A phenylalanine projects from a helix of the target, a HigA2-like helix-turn-helix domain-containing protein. It is the only aromatic residue in a site that takes in both this helix and a nearby strand.

The target sequence is: MSDEIYGSVWDALADTEQEAANLKARSALLFEIRKAVQGWGLSQEGAAKRLGLTRPRTNDLLRGKLAKFSLDALVNIAAAARLEIEIRVKDAA

The binder, a 116-residue nanobody, starts as: QVQLQESGGGLVQPGGSLRLSCAASGDLSNIIASGWYRQSPGKQRELVATIILDAIVLHVYSVKGRFTISRENAKNAWYLQMNSLKPEDTGVYYCHAKKFRGPESWGQGTQVTVSS

Predicted starting complex, target first:
């Protein structure tokens, strides 16, 4: 199953502005986390150990299965990948 | 498609500062992340910092407190202010953009050299 198929399903379900914003934020976080983890050059088992995740969970992450990750989960995984998150409240234009 | 052009790189002494600029042009719709990556000699390209949806900044731990990313939407530009530079910050810095359910785009890179 490819990321495009799961992403298409999520597009069909993102009917409100709030749902679209959540989907976009999770998509960007997942993308950056995947790139960081892939850059380690580790096996799935090695990446799983470093992230503190199971191998199936790490596989879902690396395959980009967005529907399986809440925003809360992605924030926690980013921290495990030694990525820091800053929220900028005053950036509304 | 998005075209990205970096500027502001150069040679600087340890402890010094540089400000990188990225100018974006082309079809800029649906960009969800705007940021900077770097590549040191013999290493893979790594994330430095990115702004997601003008609200969420994600950065690698090694630049915390030293580098600040900002975006100027009116100019379709984003910047990396690099302070307290160290020799390990030496590398080619690439501006980067990612479209929602679309491709990522890269600049050609600008060299930053921090001489010991």

Numbering runs sequentially along each chain and follows no antibody scheme. Every structure and binding effect here comes from computation, not measurement. Each candidate is made from, and compared with, the best design so far, called the reference.

Does A33P raise predicted binding?

Prediction: It does. In CDR1, alanine only grazes the target's E32, whereas proline rests against the target's A28. The binder's I32 gives up its own contact with A28, and its Y61 gains a backbone hydrogen bond to target R82. Proline's rigid ring may steady the loop against the helix. This candidate becomes the reference.

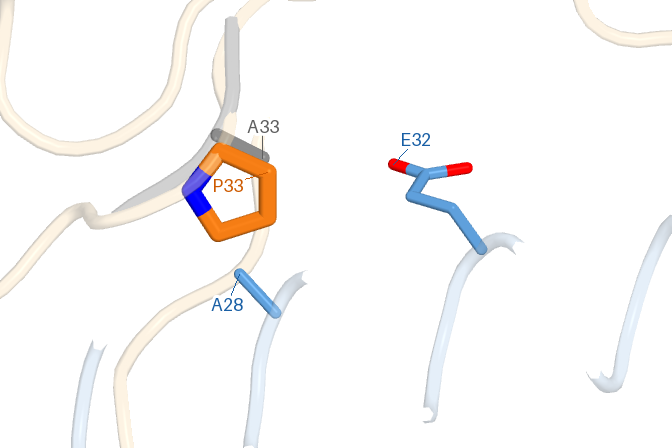
A33P is shown with target A28 and E32, the old side chain in gray, the new in orange and target residues in blue. Dashes in these pictures mark polar contacts in a single prediction; some don't hold up in repeat predictions, and the text doesn't count them.

Do L53W and A55G together damage binding?

Prediction: They do; binding suffers badly. In CDR2, L53 lies against target K24 and A25, and A55 pairs its backbone with target R88. The candidate has no reliable bound arrangement. Tryptophan may crowd the helix, or glycine may loosen the backbone, but this pair cannot separate the two.

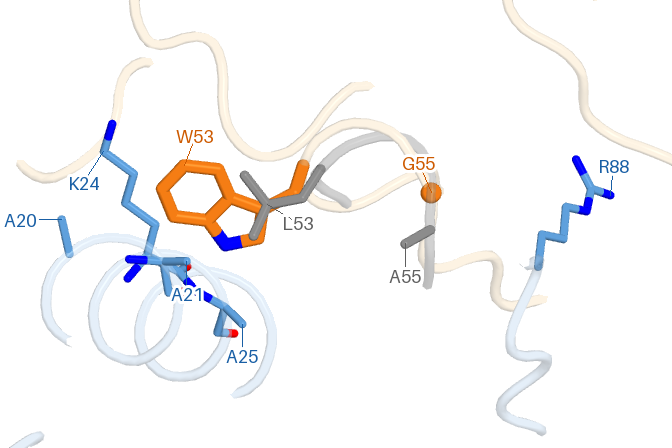
L53W and A55G are overlaid on the reference pose near target A21, K24, A25 and R88.

Is I32D a gain, a loss or neutral for binding?

Prediction: Neutral. The CDR1 isoleucine leans on target K24, while aspartate just brushes target A28. The binder's Y61 loses its bond to target R82, but its P33 meets target E32 and its D54 forms a salt bridge with target K90. These shifts may cancel out, and the reference keeps I32.

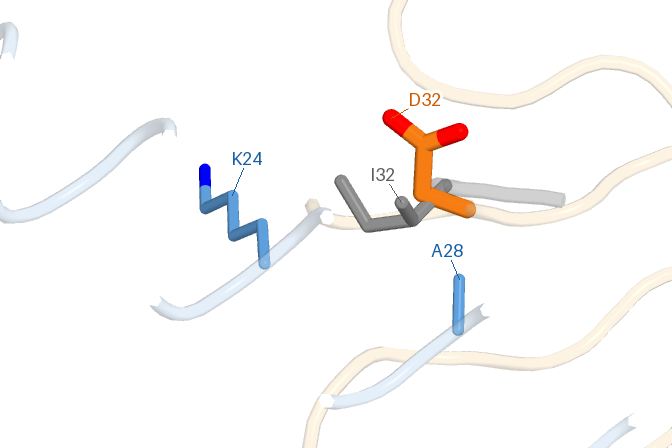
I32D appears beside target K24 and A28.

Might F100R with R101K make this a weaker binder?

Prediction: Yes, a weaker binder. In CDR3, F100 covers target L23, K24 and S27, while arginine reaches only the last two. Lysine at 101 also loses the original arginine's faint contact with L23. Uncovering that hydrophobic leucine could explain the cost, though neither mutation is tested alone.

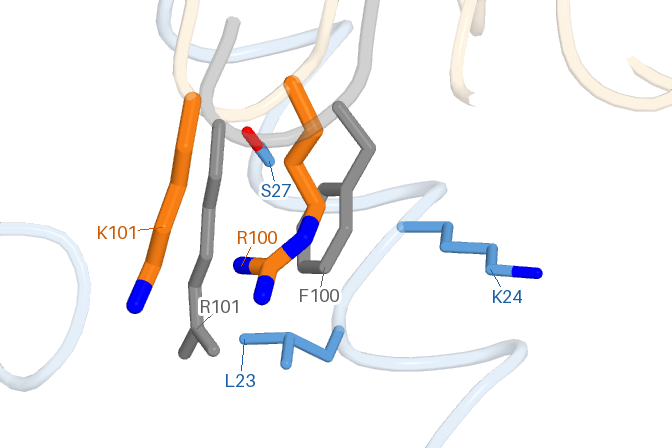
F100R and R101K are drawn with target L23, K24 and S27.

Does V57S strengthen or weaken the complex?

Prediction: It weakens it. Serine keeps this CDR2 position's backbone bond to target E86 but loses valine's packing against target R88. The binder's I56 also leaves target I87, while its L47 meets target E32. Valine favors an extended backbone, so the smaller serine may support strand pairing less well.

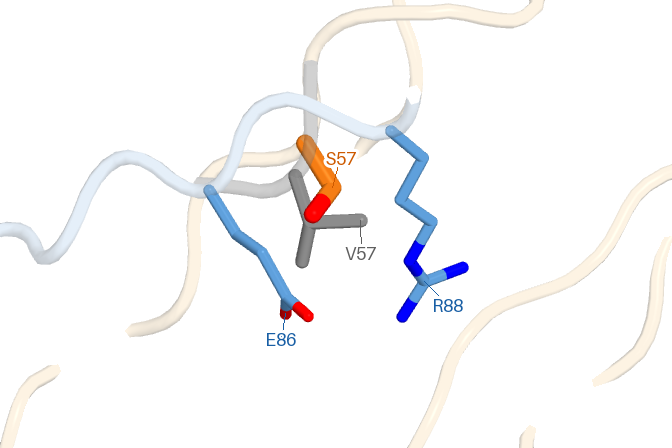
V57S is shown next to target E86 and R88.

Would you keep or drop a candidate with A55G and H96F?

Prediction: Drop it; binding falls sharply. In the reference, A55 bonds to the backbone of target R88, and H96 in CDR3 touches the target's phenylalanine, F31. No convincing complex emerges after the mutations. Glycine at 55 is again a suspect, but again it has company.

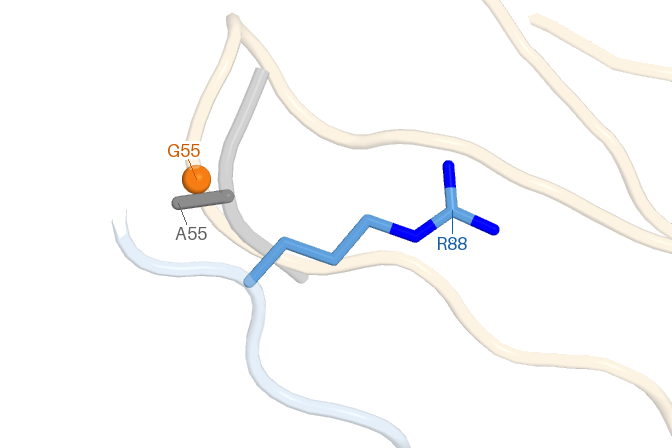
A55G is overlaid on the reference pose beside target R88.

Does A55S raise binding?

Prediction: It doesn't; binding is about flat. Serine makes the same backbone hydrogen bond to target R88 as alanine. That bond needs no side-chain atoms, and the added hydroxyl seems to offer nothing, so alanine stays.

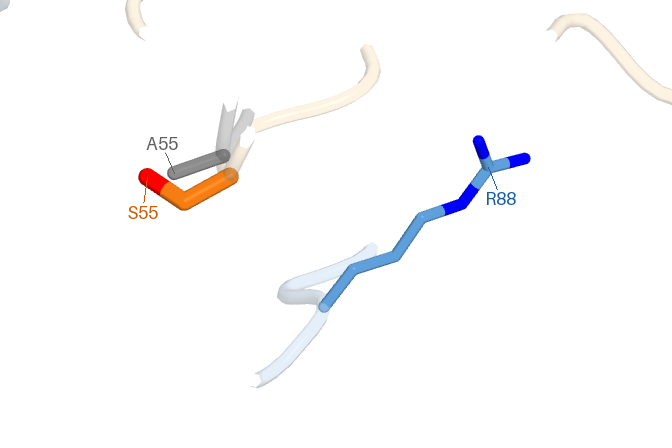
A55S appears with target R88.

Does V57Y damage binding to the target?

Prediction: It doesn't; binding is stable. Tyrosine preserves the backbone bond to target E86 and the packing on target R88, and also lies against E86. Elsewhere, binder I56 and H59 lose packing on target I87 and E84, and binder I69 loses a hydrogen bond to R88. It looks like an even trade, and valine stays.

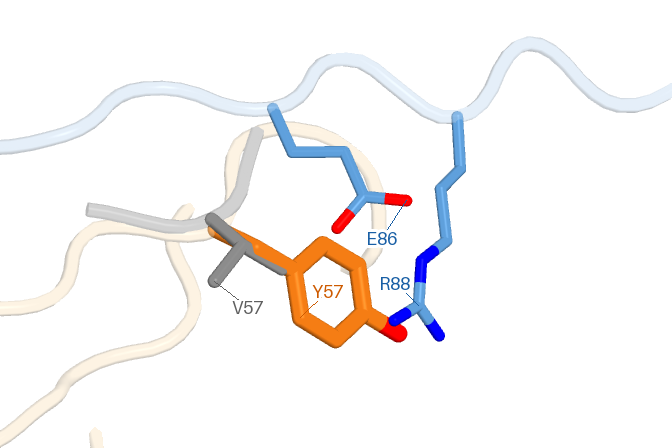
V57Y is drawn with target E86 and R88.

How would you label A55W plus V57D: gain, loss or neutral?

Prediction: A large loss. The original residues pair with the backbone of target R88 and E86, and the candidate cannot be placed with confidence. Aspartate is a poor strand former and would sit near the acidic E86, although tryptophan's bulk could also contribute.

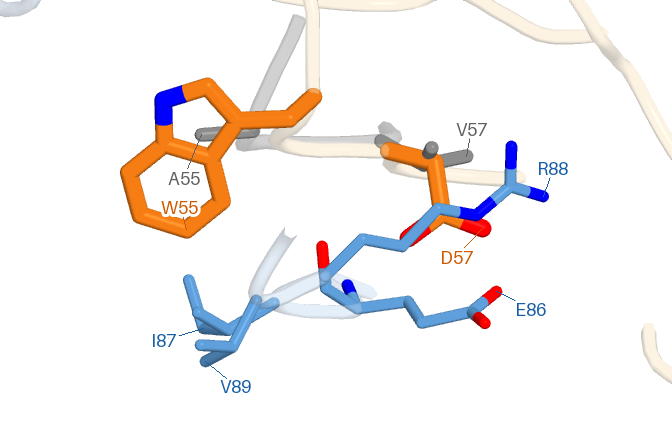
A55W and V57D are overlaid on the reference pose along target E86, I87, R88 and V89.

Could I56E make the nanobody a weaker binder?

Prediction: Yes, far weaker. This CDR2 isoleucine nestles against target I87, and with glutamate no dependable complex is found. The likely problem is a charge pushed into hydrophobic surroundings.

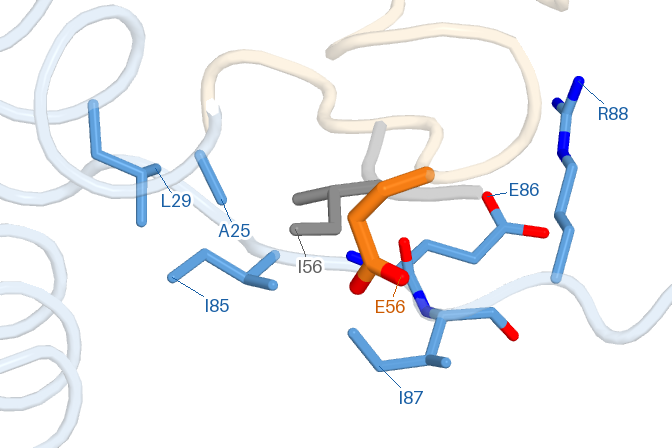
I56E is overlaid on the reference pose among target A25, L29, I85 and I87.

Is the complex strengthened or weakened by T50Q?

Prediction: Weakened. The CDR2 threonine sits against target E32, and glutamine keeps that contact while adding a hydrogen bond to it. The contacts do not explain the decline, a reminder that an extra hydrogen bond need not help.

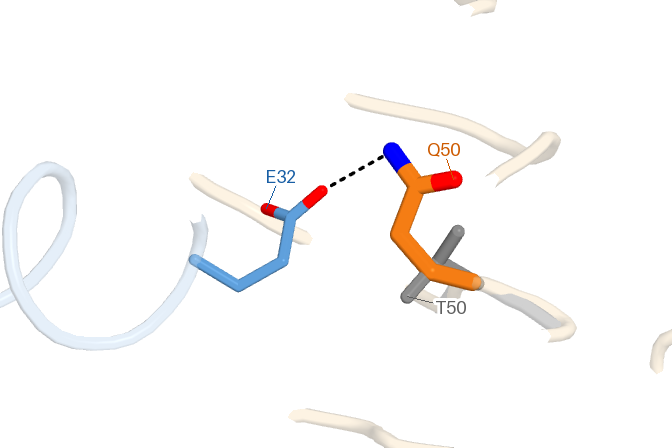
T50Q is shown beside target E32.

Should I52T be kept or dropped?

Prediction: Dropped; binding suffers greatly. In CDR2, I52 covers A28 and L29 on the target's helix, and the threonine candidate has no trustworthy placement. Threonine is branched like isoleucine but shorter and polar, probably a poor match for this nonpolar patch.

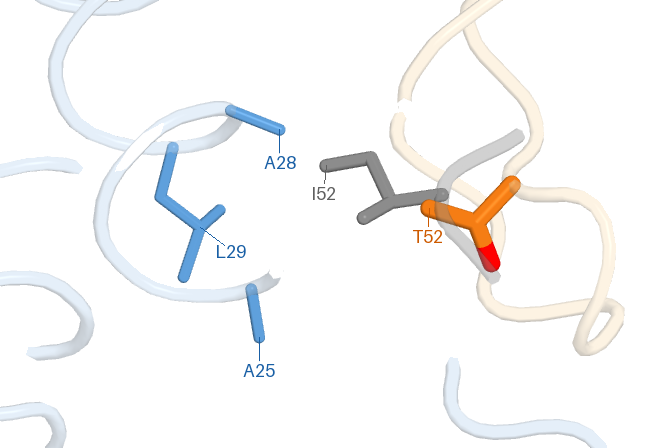
I52T is overlaid on the reference pose near target A25, A28 and L29.

Do N30E and A55F together raise binding?

Prediction: They do. In CDR1, asparagine hardly reaches target K24, whereas the longer, negatively charged glutamate forms a salt bridge with it. Phenylalanine at 55 retains the backbone bond to target R88. The salt bridge is the visible difference, but either mutation could contribute. Both enter the new reference alongside A33P.

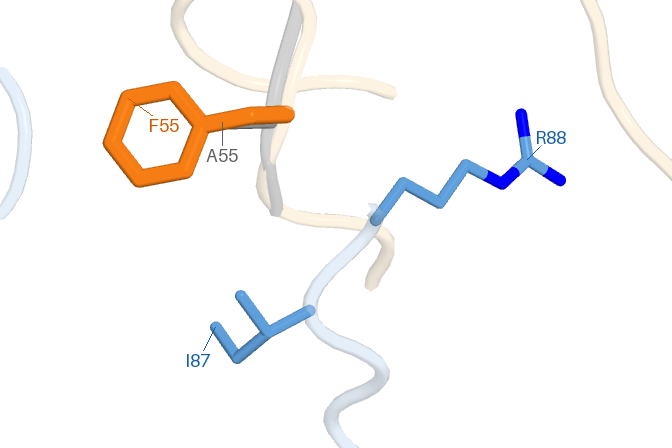
A55F appears with target I87 and R88.

Is binding damaged by V57A with H96K?

Prediction: It is, severely. V57 normally pairs with target E86 and rests on target R88, while H96 meets target F31. The candidate settles into no clear binding position. Less support for the strand, a charge beside the aromatic ring, or both could be responsible.

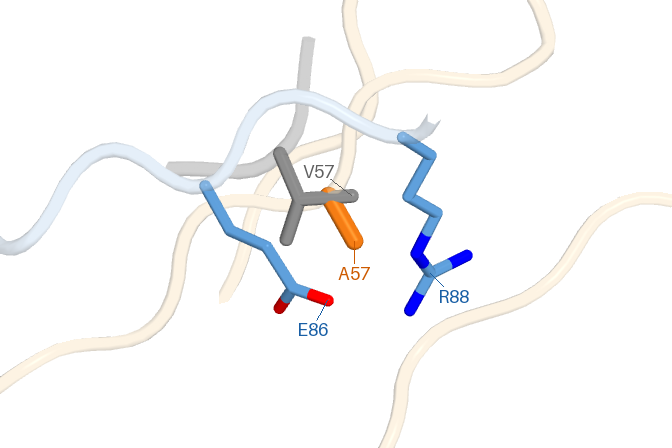
V57A is overlaid on the reference pose beside target E86 and R88.

Do P33E and L58R amount to a gain, a loss or no change?

Prediction: A heavy loss. P33 sits on target A28, and L58 in CDR2 spans the target's helix (L29, E32) and strand (L83, I85). With both positions charged, no reliable complex remains. Arginine seems ill suited to that largely hydrophobic junction, but the helpful proline disappears at the same time.

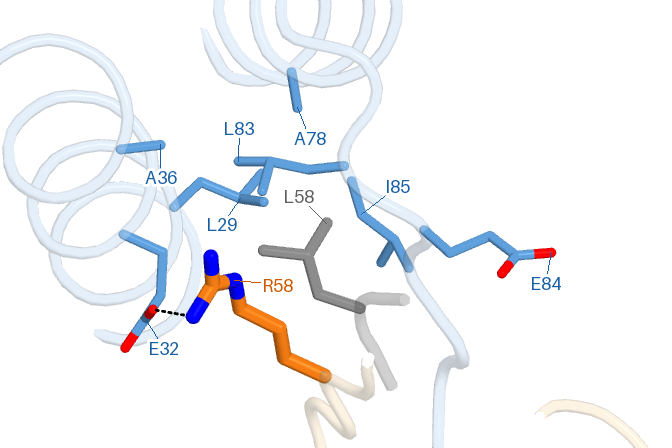
L58R is drawn among target L29, E32, L83 and I85.

Would S34M with F55S give a weaker binder?

Prediction: Yes, much weaker. Neither serine nor methionine at CDR1 position 34 holds a lasting target contact, and position 55 still bonds to the backbone of target R88. The contacts leave this result unexplained. Serine matches alanine at 55 in an earlier candidate, but here it replaces phenylalanine, so neither mutation can be cleared.

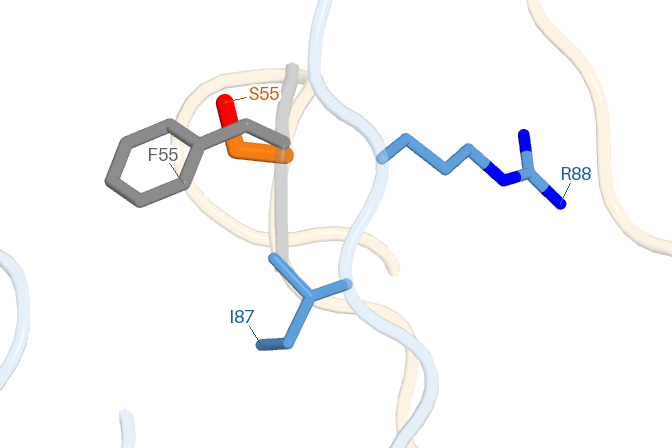
F55S is shown with target I87 and R88.

Does F55G strengthen or weaken the complex with the target?

Prediction: It weakens it drastically. Phenylalanine's backbone pairs with target R88, while the glycine candidate has no well-defined bound position. This time glycine acts alone. Since alanine, serine and phenylalanine all maintain the pairing, glycine's flexibility is the likely fault, which also fits both A55G candidates.

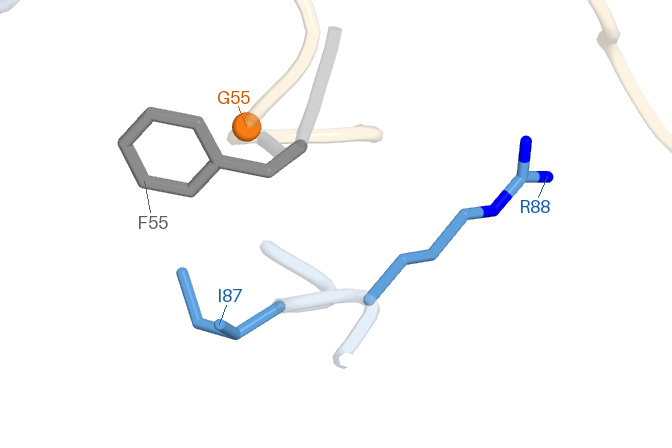
F55G is overlaid on the reference pose near target I87 and R88.

Would you keep V57A on its own, or drop it?

Prediction: Drop it; binding declines steeply. Like valine, alanine bonds to target E86 and touches target R88. However, binder I56 and H59 lose packing on target I87 and E84, and framework K64 loses its salt bridge with E84. The tolerated tyrosine shares those packing losses, so they cannot be the whole explanation. Taken with serine, the result suggests that this strand needs a substantial side chain at 57.

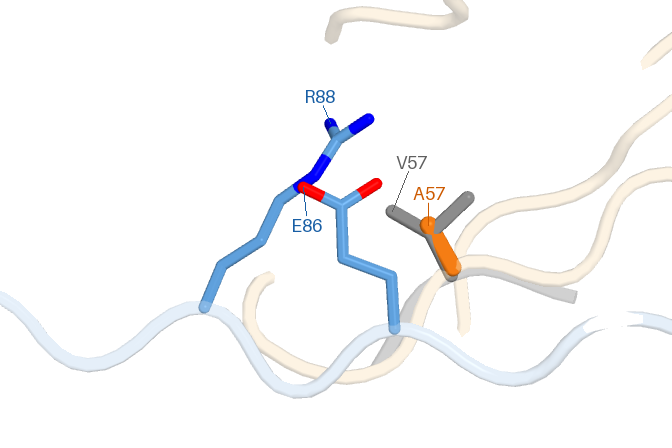
V57A appears beside target E86 and R88.

The best design overall carries N30E, A33P and A55F. It is predicted to bind far better than the starting nanobody, and its interface is modelled with confidence.

Its sequence is: QVQLQESGGGLVQPGGSLRLSCAASGDLSEIIPSGWYRQSPGKQRELVATIILDFIVLHVYSVKGRFTISRENAKNAWYLQMNSLKPEDTGVYYCHAKKFRGPESWGQGTQVTVSS

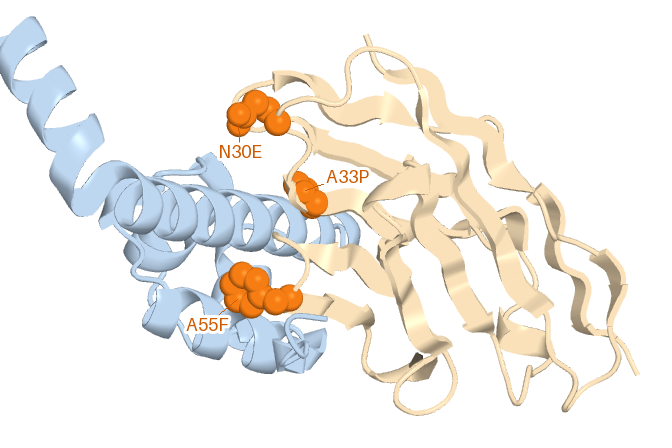
The whole final complex shows the target in pale blue and the binder in pale orange, with side chains that differ from the start as orange spheres.

For this target, the predictions favor a binder whose residues 55, 57, 59 and 61 pair backbone to backbone with target R88, E86, E84 and R82. Around that pairing, they favor hydrophobic side chains at binder positions 52 and 56, valine or tyrosine at 57, and threonine over glutamine at 50, with L58 retained between the target's helix and strand. Along the helix, they favor proline at binder position 33 and, as a pair, F100 and R101 near target L23, while H96 remains against target F31. Glutamate at 30, facing target K24, is favored in combination with phenylalanine at 55.

The predictions argue against glycine at 55, small side chains at 57, and polar or charged replacements at the hydrophobic contacts of CDR2.